Designing a minibinder for a DUF3467 domain-containing protein

How can one small protein satisfy both an exposed strand edge, which needs backbone hydrogen bonds, and a greasy helix face bordered by charges? That is the problem posed by this site on a DUF3467 domain-containing protein from Burkholderiales.

The target sequence: MDSNDKNDSKQGSATVKRKAAAKPETAPATGAQPAAGPEAASVPLRPNWDDSALQSAYANVCNVVGSREEIALLFGTNQAWQTDASGQVDLDVKLSHRIVLTPYTAKRLAQMLVQGVREYEQRFGEIKLA

The starting binder, 85 residues long: NDSLEEIEKELEGMVEEINKAEEAGVPVALHLEIDEEDGEYEFSLLIIVLGPKSEEERLEALLVIAKAILIFVEFMEKFFDAIDQ

Here is the predicted structure of the unmutated complex.
């Protein structure tokens, strides 16, 4: 048996063929990188989106796993939710997607999410959490 | 000093955000885990969306999730910087 994933020591039963197909050579398809300097706000940024390989998936679980070198987003769906007699919660999750980010990219993603909520609040009023 | 004490403050902030989500009934569950083995550290933030809710409740969940992720990433950054010194 296998799947003691936390140790990095064993991946269980799966043959990881998608890992071998990792695409480190895929350059960004857009050419809009040059305008990142202090004048980026004065230069229009117009991304050209190519969604020909876009996939859609539903997920209601995300495990954000970080180490020194990488931050991975593990997406899936929760299959069952159980609390045993000791009060321990057992959650069965079926993972479907793993996206690996550099820490820099992960930080920018988090910042973009926070900024998006702030812009919503400016437009529609504050969101109260309590 | 800004090393270990600052890291502790960031962790306390993350715990506080999690506590706020539970108290407000926001439709999200957050779980933080830190594992260490042979000097290697792995951090895990588990986010579970608890099903469809009103538009307002979903927006509240997004705010909690966004803040939690940002704090989590910044905590990891500072943690690894501190142990590298």
């Amino acid at each position: 048996m296998d799947s003691n994933d936390k140790n990095d020591s064993k991946q269980g039963s799966a043959t990881v063929k998608r890992k071998a197909a990792a695409k480190p050579e895929t350059a960004p398809a857009t050419g809009a990188q040059p305008a990142a300097g202090p004048e980026a706000a004065s230069v229009p940024l117009r991304p050209n989106w190519d969604d020909s390989a876009l996939q859609s998936a539903y997920a209601n679980v995300c495990n954000v796993v970080g180490s020194r070198e990488e931050i991975a987003l593990l997406f899936g769906t929760n299959q069952a939710w159980q609390t045993d007699a000791s009060g321990q919660v057992d959650l069965d999750v079926k993972l479907s997607h793993r996206i690996v980010l550099t820490p820099y990219t992960a930080k920018r993603l988090a910042q973009m999410l926070v900024q998006g909520v702030r812009e919503y609040e400016q437009r529609f009023g504050e969101i109260k959490l309590a | 000093n800004d090393s270990l004490e600052e890291i502790e403050k960031e962790l306390e902030g993350m715990v506080e955000e999690i506590n706020k989500a539970e108290e407000a009934g926001v439709p999200v569950a957050l779980h933080l885990e830190i594992d260490e083995e042979d000097g290697e550290y792995e951090f895990s933030l588990l986010i579970i969306v608890l099903g469809p809710k009103s538009e307002e409740e979903r927006l509240e969940a997004l705010l909690v999730i966004a803040k939690a992720i940002l704090i989590f990433v910044e905590f990891m950054e500072k943690f690894f910087d501190a142990i590298d010194q």

At the start, the binder's second strand pairs with target residues N60 to G66, and its second helix lies along the target helix that carries A110, L113 and V117. Every structure and binding outcome here is a computer prediction, and none is a measurement. Each variant is made from the working design, meaning the best so far, and compared with it. Mutations are always in the binder.

1. Is the L50D variant expected to keep, gain or lose binding? It is likely to lose binding. L50 sits in a loop just past the pairing strand, with no steady target contact, and with aspartate there the binder cannot be placed reliably. A charge may be unwelcome so near the strand's end, but no lost contact explains the result.

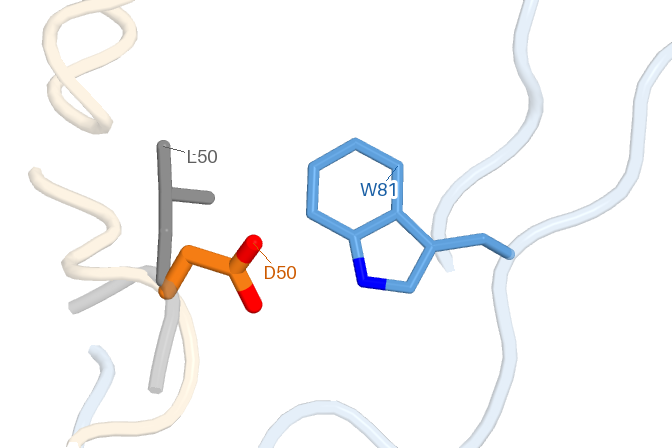
L50D is shown near target W81, with the old side chain gray, the new one orange and the target's residues blue. Here and below, any dashes link polar atoms that lie close in one sampled model; a bond that most other predictions lack is treated as absent in the text.

2. Does the binder attach better after F43Y? No, it is predicted to attach less well. F43 pairs its backbone with target G66, whereas the tyrosine variant has no dependable binding position. Only a hydroxyl is added, which suggests that this spot dislikes the extra polarity or length.

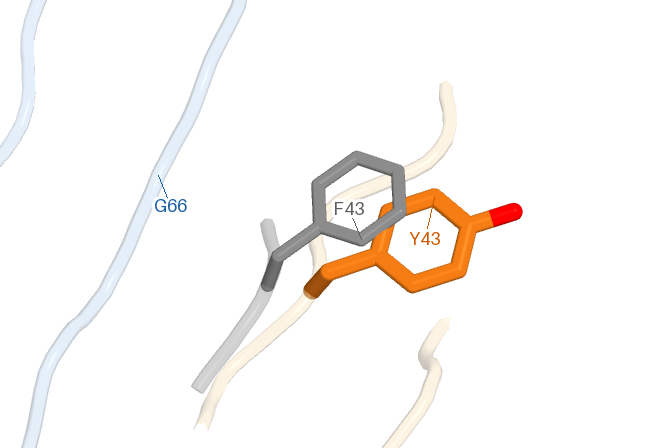
F43Y is shown with target G66.

3. How do L63K and M76H affect recognition of the target? Predicted recognition improves, and both are carried forward. In the second helix, K63 keeps leucine's contact with target V117 and adds a salt bridge to E121. H76 still rests on target G66 and I71, reaches P103, and hydrogen bonds to the backbone of S67, which methionine only packed against. The binder shifts, bringing F72 onto target G66 and V73 onto target A106. Both mutations plausibly help by adding a polar bond while preserving packing, though neither is tested alone.

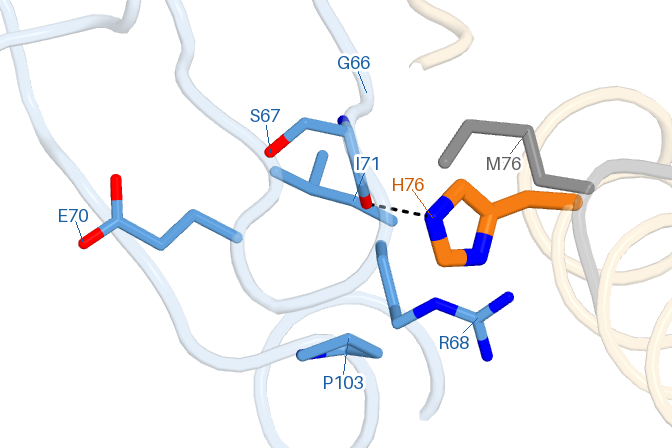
M76H is shown with target G66, S67, R68, E70, I71 and P103, the old binder laid onto the new pose.

4. Where does the variant with L59I and V73A rank? Far below the working design in predicted binding. In the second helix, L59 leans on target Y120 and V73 on target A106 and K107; after mutation, no convincing complex forms. Alanine may leave a gap, and beta-branched isoleucine may suit the helix less well.

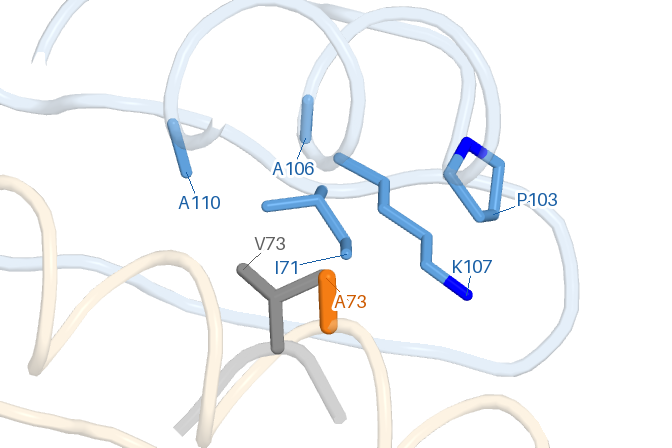
V73A is shown with target I71, P103, A106, K107 and A110.

5. What do A29E and L45E mean for binding? Greatly reduced binding is predicted. Position 29, in the first strand, has no steady target contact either way. E45 retains the backbone bond to target V64, while V49 loses packing on target N60 and F72 gains it on target I71. These modest changes hardly explain the drop; burying a charge may be the real cost.

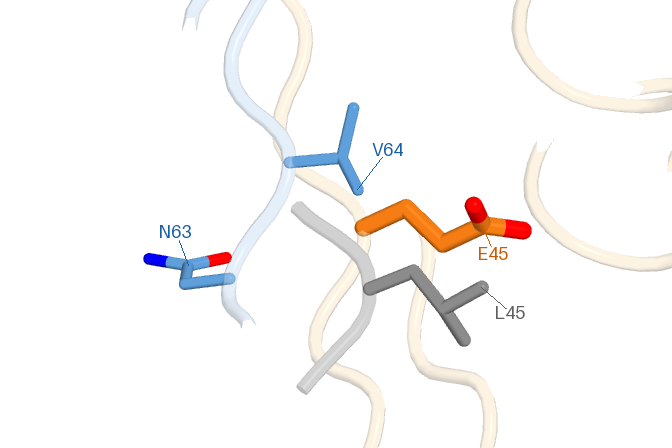
L45E is shown with target N63 and V64.

6. With E16I and E77R, is binding likely to hold, rise or fall? It is likely to fall. Position 16, in the first helix, engages the target in neither form. E77 has a salt bridge to target K107, while R77 finds no lasting partner. The binder moves and H76 gains packing on target S67, but putting a positive charge near lysine probably outweighs that.

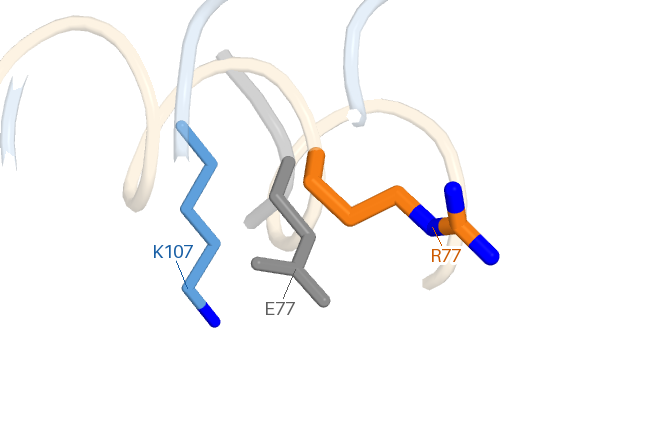
E77R is shown with target K107.

7. Do E23I and L62F make the binder attach better? No, the modelled attachment is much poorer. In the first helix, I23 loses glutamate's contact with target Q11. In the second, L62 only grazes target V117, whereas F62 packs against both L113 and V117; binder F72 also reaches target I71. Since packing grows there, suspicion falls on E23I, although this pair cannot establish it.

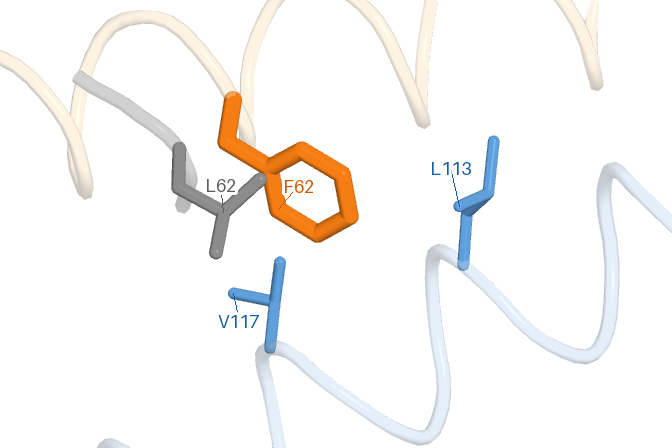
L62F is shown with target L113 and V117.

8. What does I69L do to recognition? Computed recognition improves, and the mutation is kept. I69, in the second helix, touches target A110; leucine holds that contact and also reaches V64 on the target strand. The binder resettles, with H76 packing against target S67. The two side chains are equal in size, so leucine's shape probably fits better between the target's helix and strand.

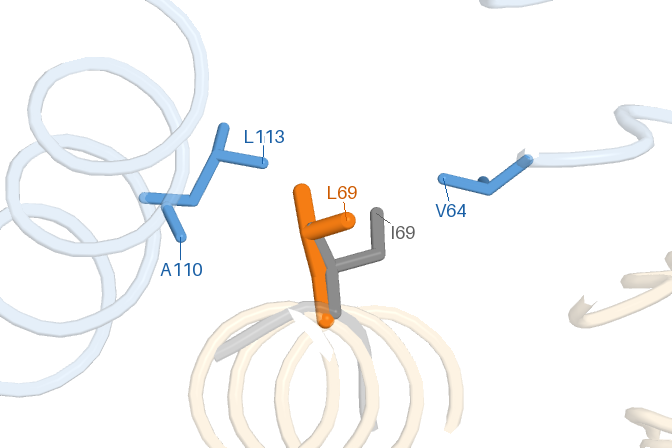
I69L is shown with target V64, A110 and L113.

9. How does the K67W and E74D variant compare with the working design? It ranks below it in predicted binding. K67 just brushes target V114, while tryptophan lies against V114 and R118. Position 74, in the same helix, has no steady partner before or after. The binder shifts and H76 loses its packing on target S67, so the bulky ring may gain contact at the expense of the overall fit.

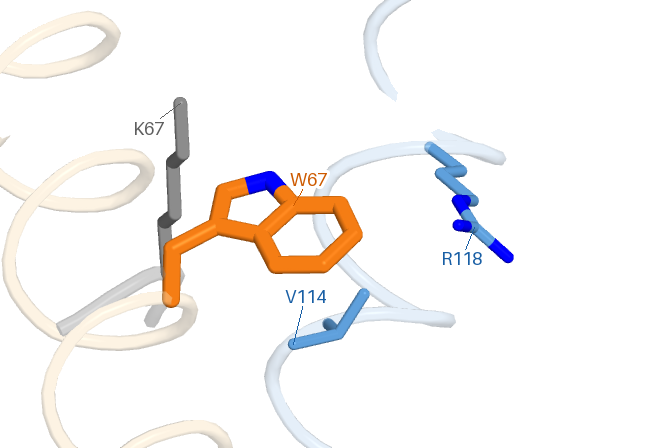
K67W is shown with target V114 and R118, the old binder laid onto the new pose.

10. What is the consequence of L45V and I48M? Sharply reduced binding is expected. Both strand positions keep their partners: V45 bonds to the backbone of target V64, and M48 covers target V61 and L91. As the binder moves, F72 gains target V65 and I71, and H76 loses packing on target S67. The contacts leave so large a loss unexplained, though valine may underfill leucine's space.

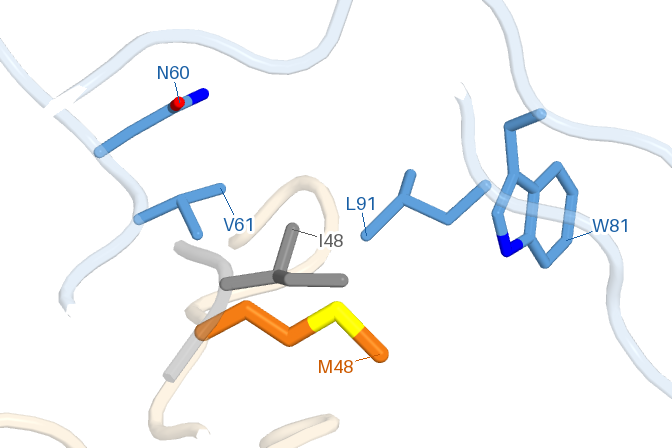
I48M is shown with target N60, V61, W81 and L91.

11. Should I47Y with F72T keep, gain or lose binding? A large loss is predicted. I47 pairs with and packs against target C62, and F72, on the helix, covers target V64 and G66. The variant yields no trustworthy arrangement on the target. Both mutations bring hydroxyls to what appears to be a nonpolar seam, and threonine also removes a broad ring.

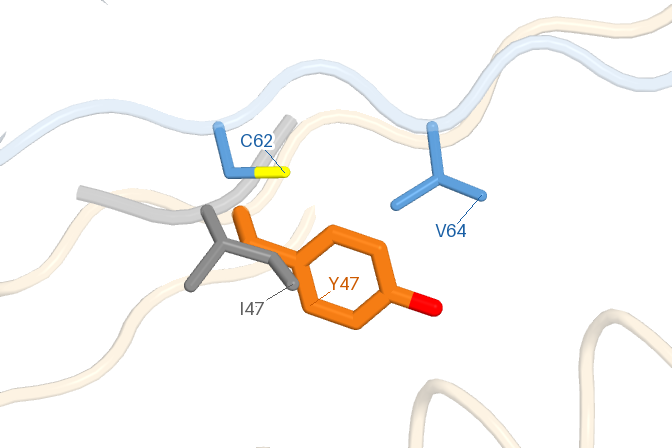
I47Y is shown with target C62 and V64, the variant laid onto the earlier design's pose.

12. Is attachment better after L69Q and F80Y? No, it is predicted to be far worse. L69 spans target V64 and A110, and F80, later in the helix, rests on target S67 and R68. With both changed, the binder's placement becomes uncertain. An amide in leucine's nonpolar pocket is a plausible cause, but tyrosine may contribute.

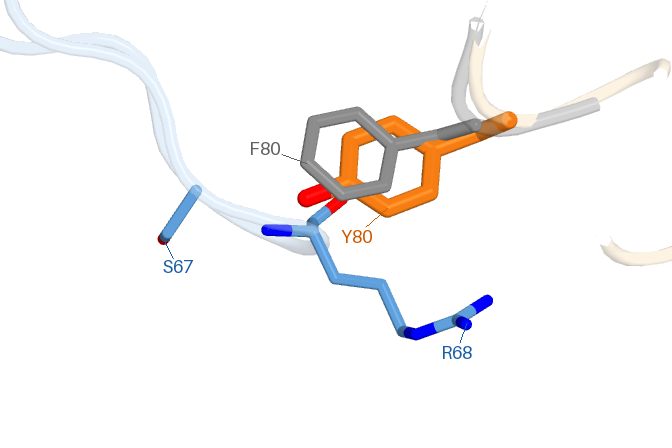
F80Y is shown with target S67 and R68.

13. How does recognition respond to A29L and E60Q? It is predicted to improve, and both join the working design. E60, early in the second helix, has no steady contact, but Q60 packs against target I127 and L129 and hydrogen bonds to the K128 backbone. In the shifted complex, L59 and K63 also meet target I127, with K63 bonding to its backbone, while F72 leaves target G66. A neutral amide probably suits this target loop better than a charge. Position 29 still makes no steady contact, though leucine could help within the binder.

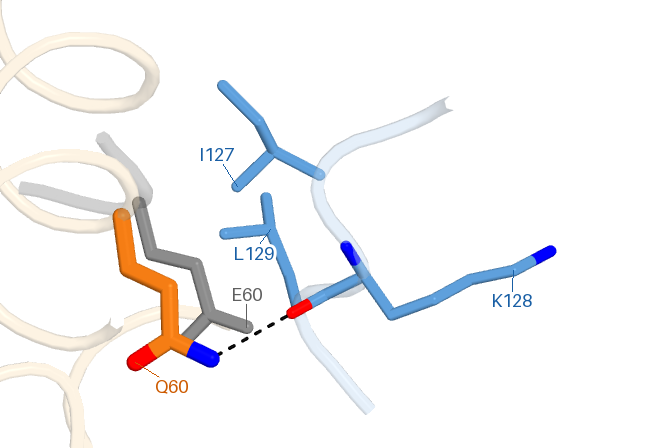
E60Q is shown with target I127, K128 and L129.

14. Where do F43L and L62F place the binder? About level with the working design in predicted binding, so neither is kept. L43 preserves the backbone bond to target G66. F62 adds target L113 to leucine's contact with V117, but that extra packing brings no evident benefit.

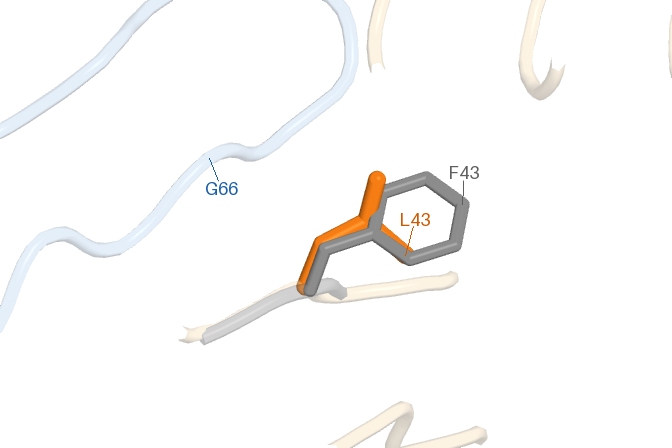
F43L is shown with target G66.

15. What follows for binding from P27R and I65F? Reduced binding is predicted. Neither original residue holds a steady target contact. R27, in a loop, skims target W81, T83 and V89, while F65, in the second helix, presses on target C62 and L113. The binder shifts, with L69 reaching target L109 and F72 reaching target V65 and G66. The added contacts do not explain the decline; crowding or the loss of proline's rigidity might.

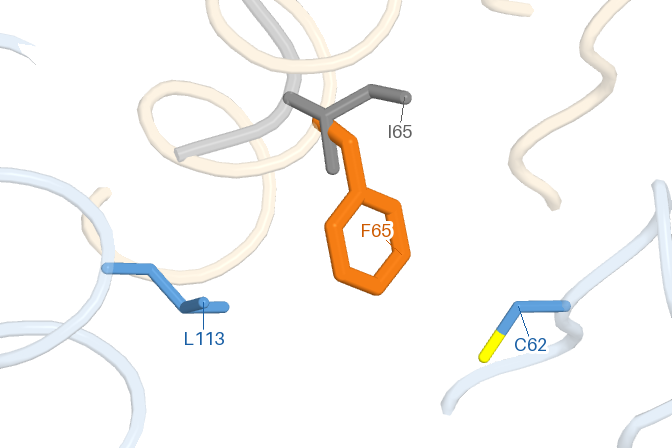
I65F is shown with target C62 and L113.

16. Is the L45E and D84E variant likely to keep, gain or lose binding? It is expected to lose a great deal. E45 trades the backbone bond to target V64 for hydrogen bonding and packing with N63. The strand slips by one residue, so binder L46, I48 and L50 now pair with target V64, C62 and N60. At the helix end, E84 loses aspartate's salt bridge to target R68. Glutamate again seems ill suited to position 45, though the lost bridge may also count.

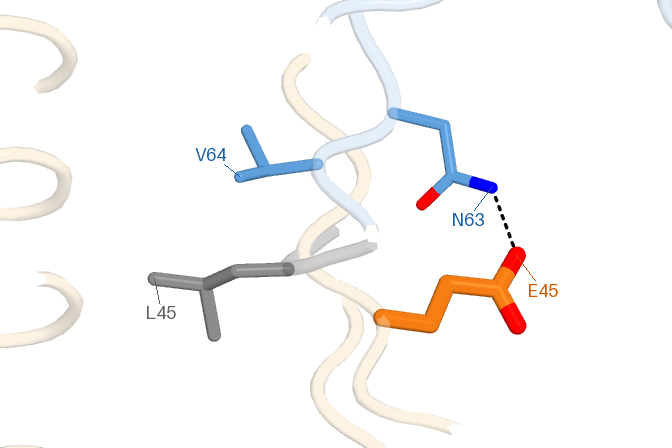
L45E is shown beside target N63 and V64.

17. Does the binder hold on better with F43Q and I47W? No, its predicted hold is weaker. Both strand residues keep their backbone bonds, to target G66 and C62 respectively, and W47 extends its packing from target C62 to V64 as the binder shifts. Glutamine may be too polar for its position, or tryptophan too large.

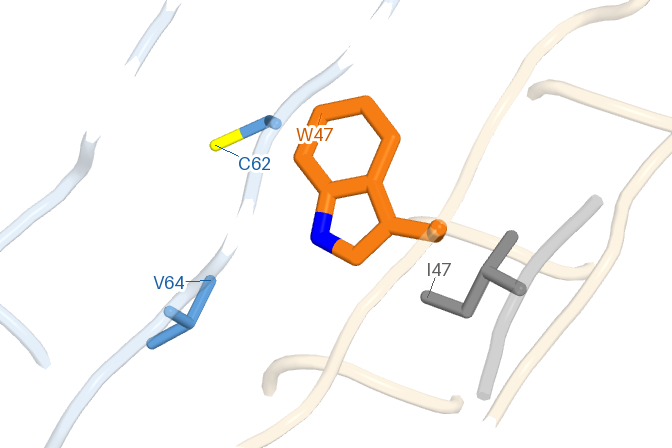
I47W is shown with target C62 and V64.

18. What effect does F43L alone have on recognition? Predicted recognition looks essentially the same, and F43 stays. The backbone bond to target G66 survives. Given the tyrosine and glutamine variants, this position seems to favor a nonpolar side chain without needing a ring.

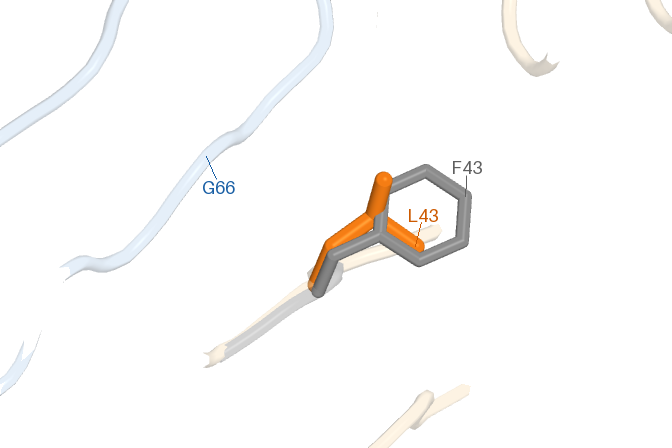
F43L is shown beside target G66.

19. How should the L46R and L62I variant be ranked? Below the working design in modelled binding. On the strand, R46 lies against target N63 as leucine does, and S44 gains a hydrogen bond to that residue. On the helix, I62 scarcely reaches target V117, where leucine packs. The looser contact may matter, but the new charge could too.

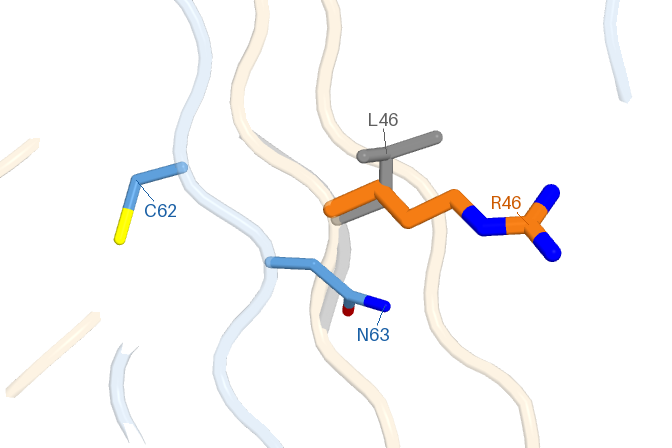
L46R is shown with target C62 and N63, the old binder laid onto the new pose.

The best design overall is variant 13, which carries A29L, E60Q, L63K, I69L and M76H. Its predicted binding is far better than that of the start, and its interface is modelled with confidence.

Its sequence: NDSLEEIEKELEGMVEEINKAEEAGVPVLLHLEIDEEDGEYEFSLLIIVLGPKSEEERLQALKVIAKALLIFVEFHEKFFDAIDQ

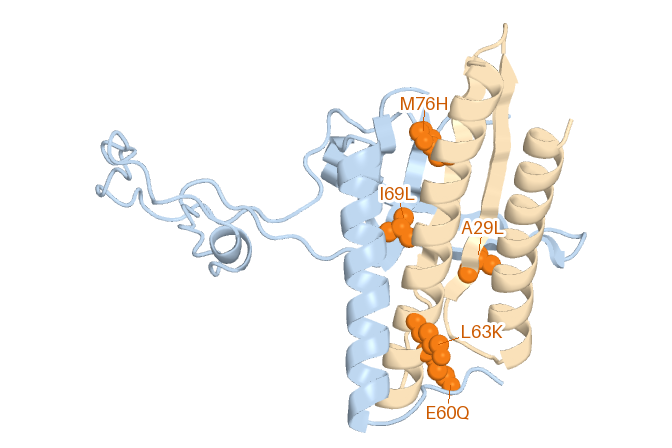
The final complex has the target in pale blue and the binder in pale orange, with side chains that differ from the start as orange spheres.

What, then, does this target want from a binder? The predictions favor a strand whose positions 43, 45, 47 and 49 pair with target G66, V64, C62 and N60. Nonpolar side chains suit it: phenylalanine or leucine at 43, leucine at 45, and isoleucine at 47 and 48. Alongside, they favor a helix with a nonpolar face, with L69 bridging target V64 and A110, supported by L59, L62, A66, L70, F72, V73 and F80.

Around that core, they favor matched polar groups: Q60 and H76 bonding to the target backbone, and K63, E77 and D84 facing target E121, K107 and R68. They discourage acidic residues at 45 or 50, polar ones at 43 or in the nonpolar seam, a smaller residue at 73 and a positive charge at 77, although most of these warnings come from paired mutations. Variants with larger aromatic rings at 47, 62, 65 or 67 add contacts, yet none improves predicted binding.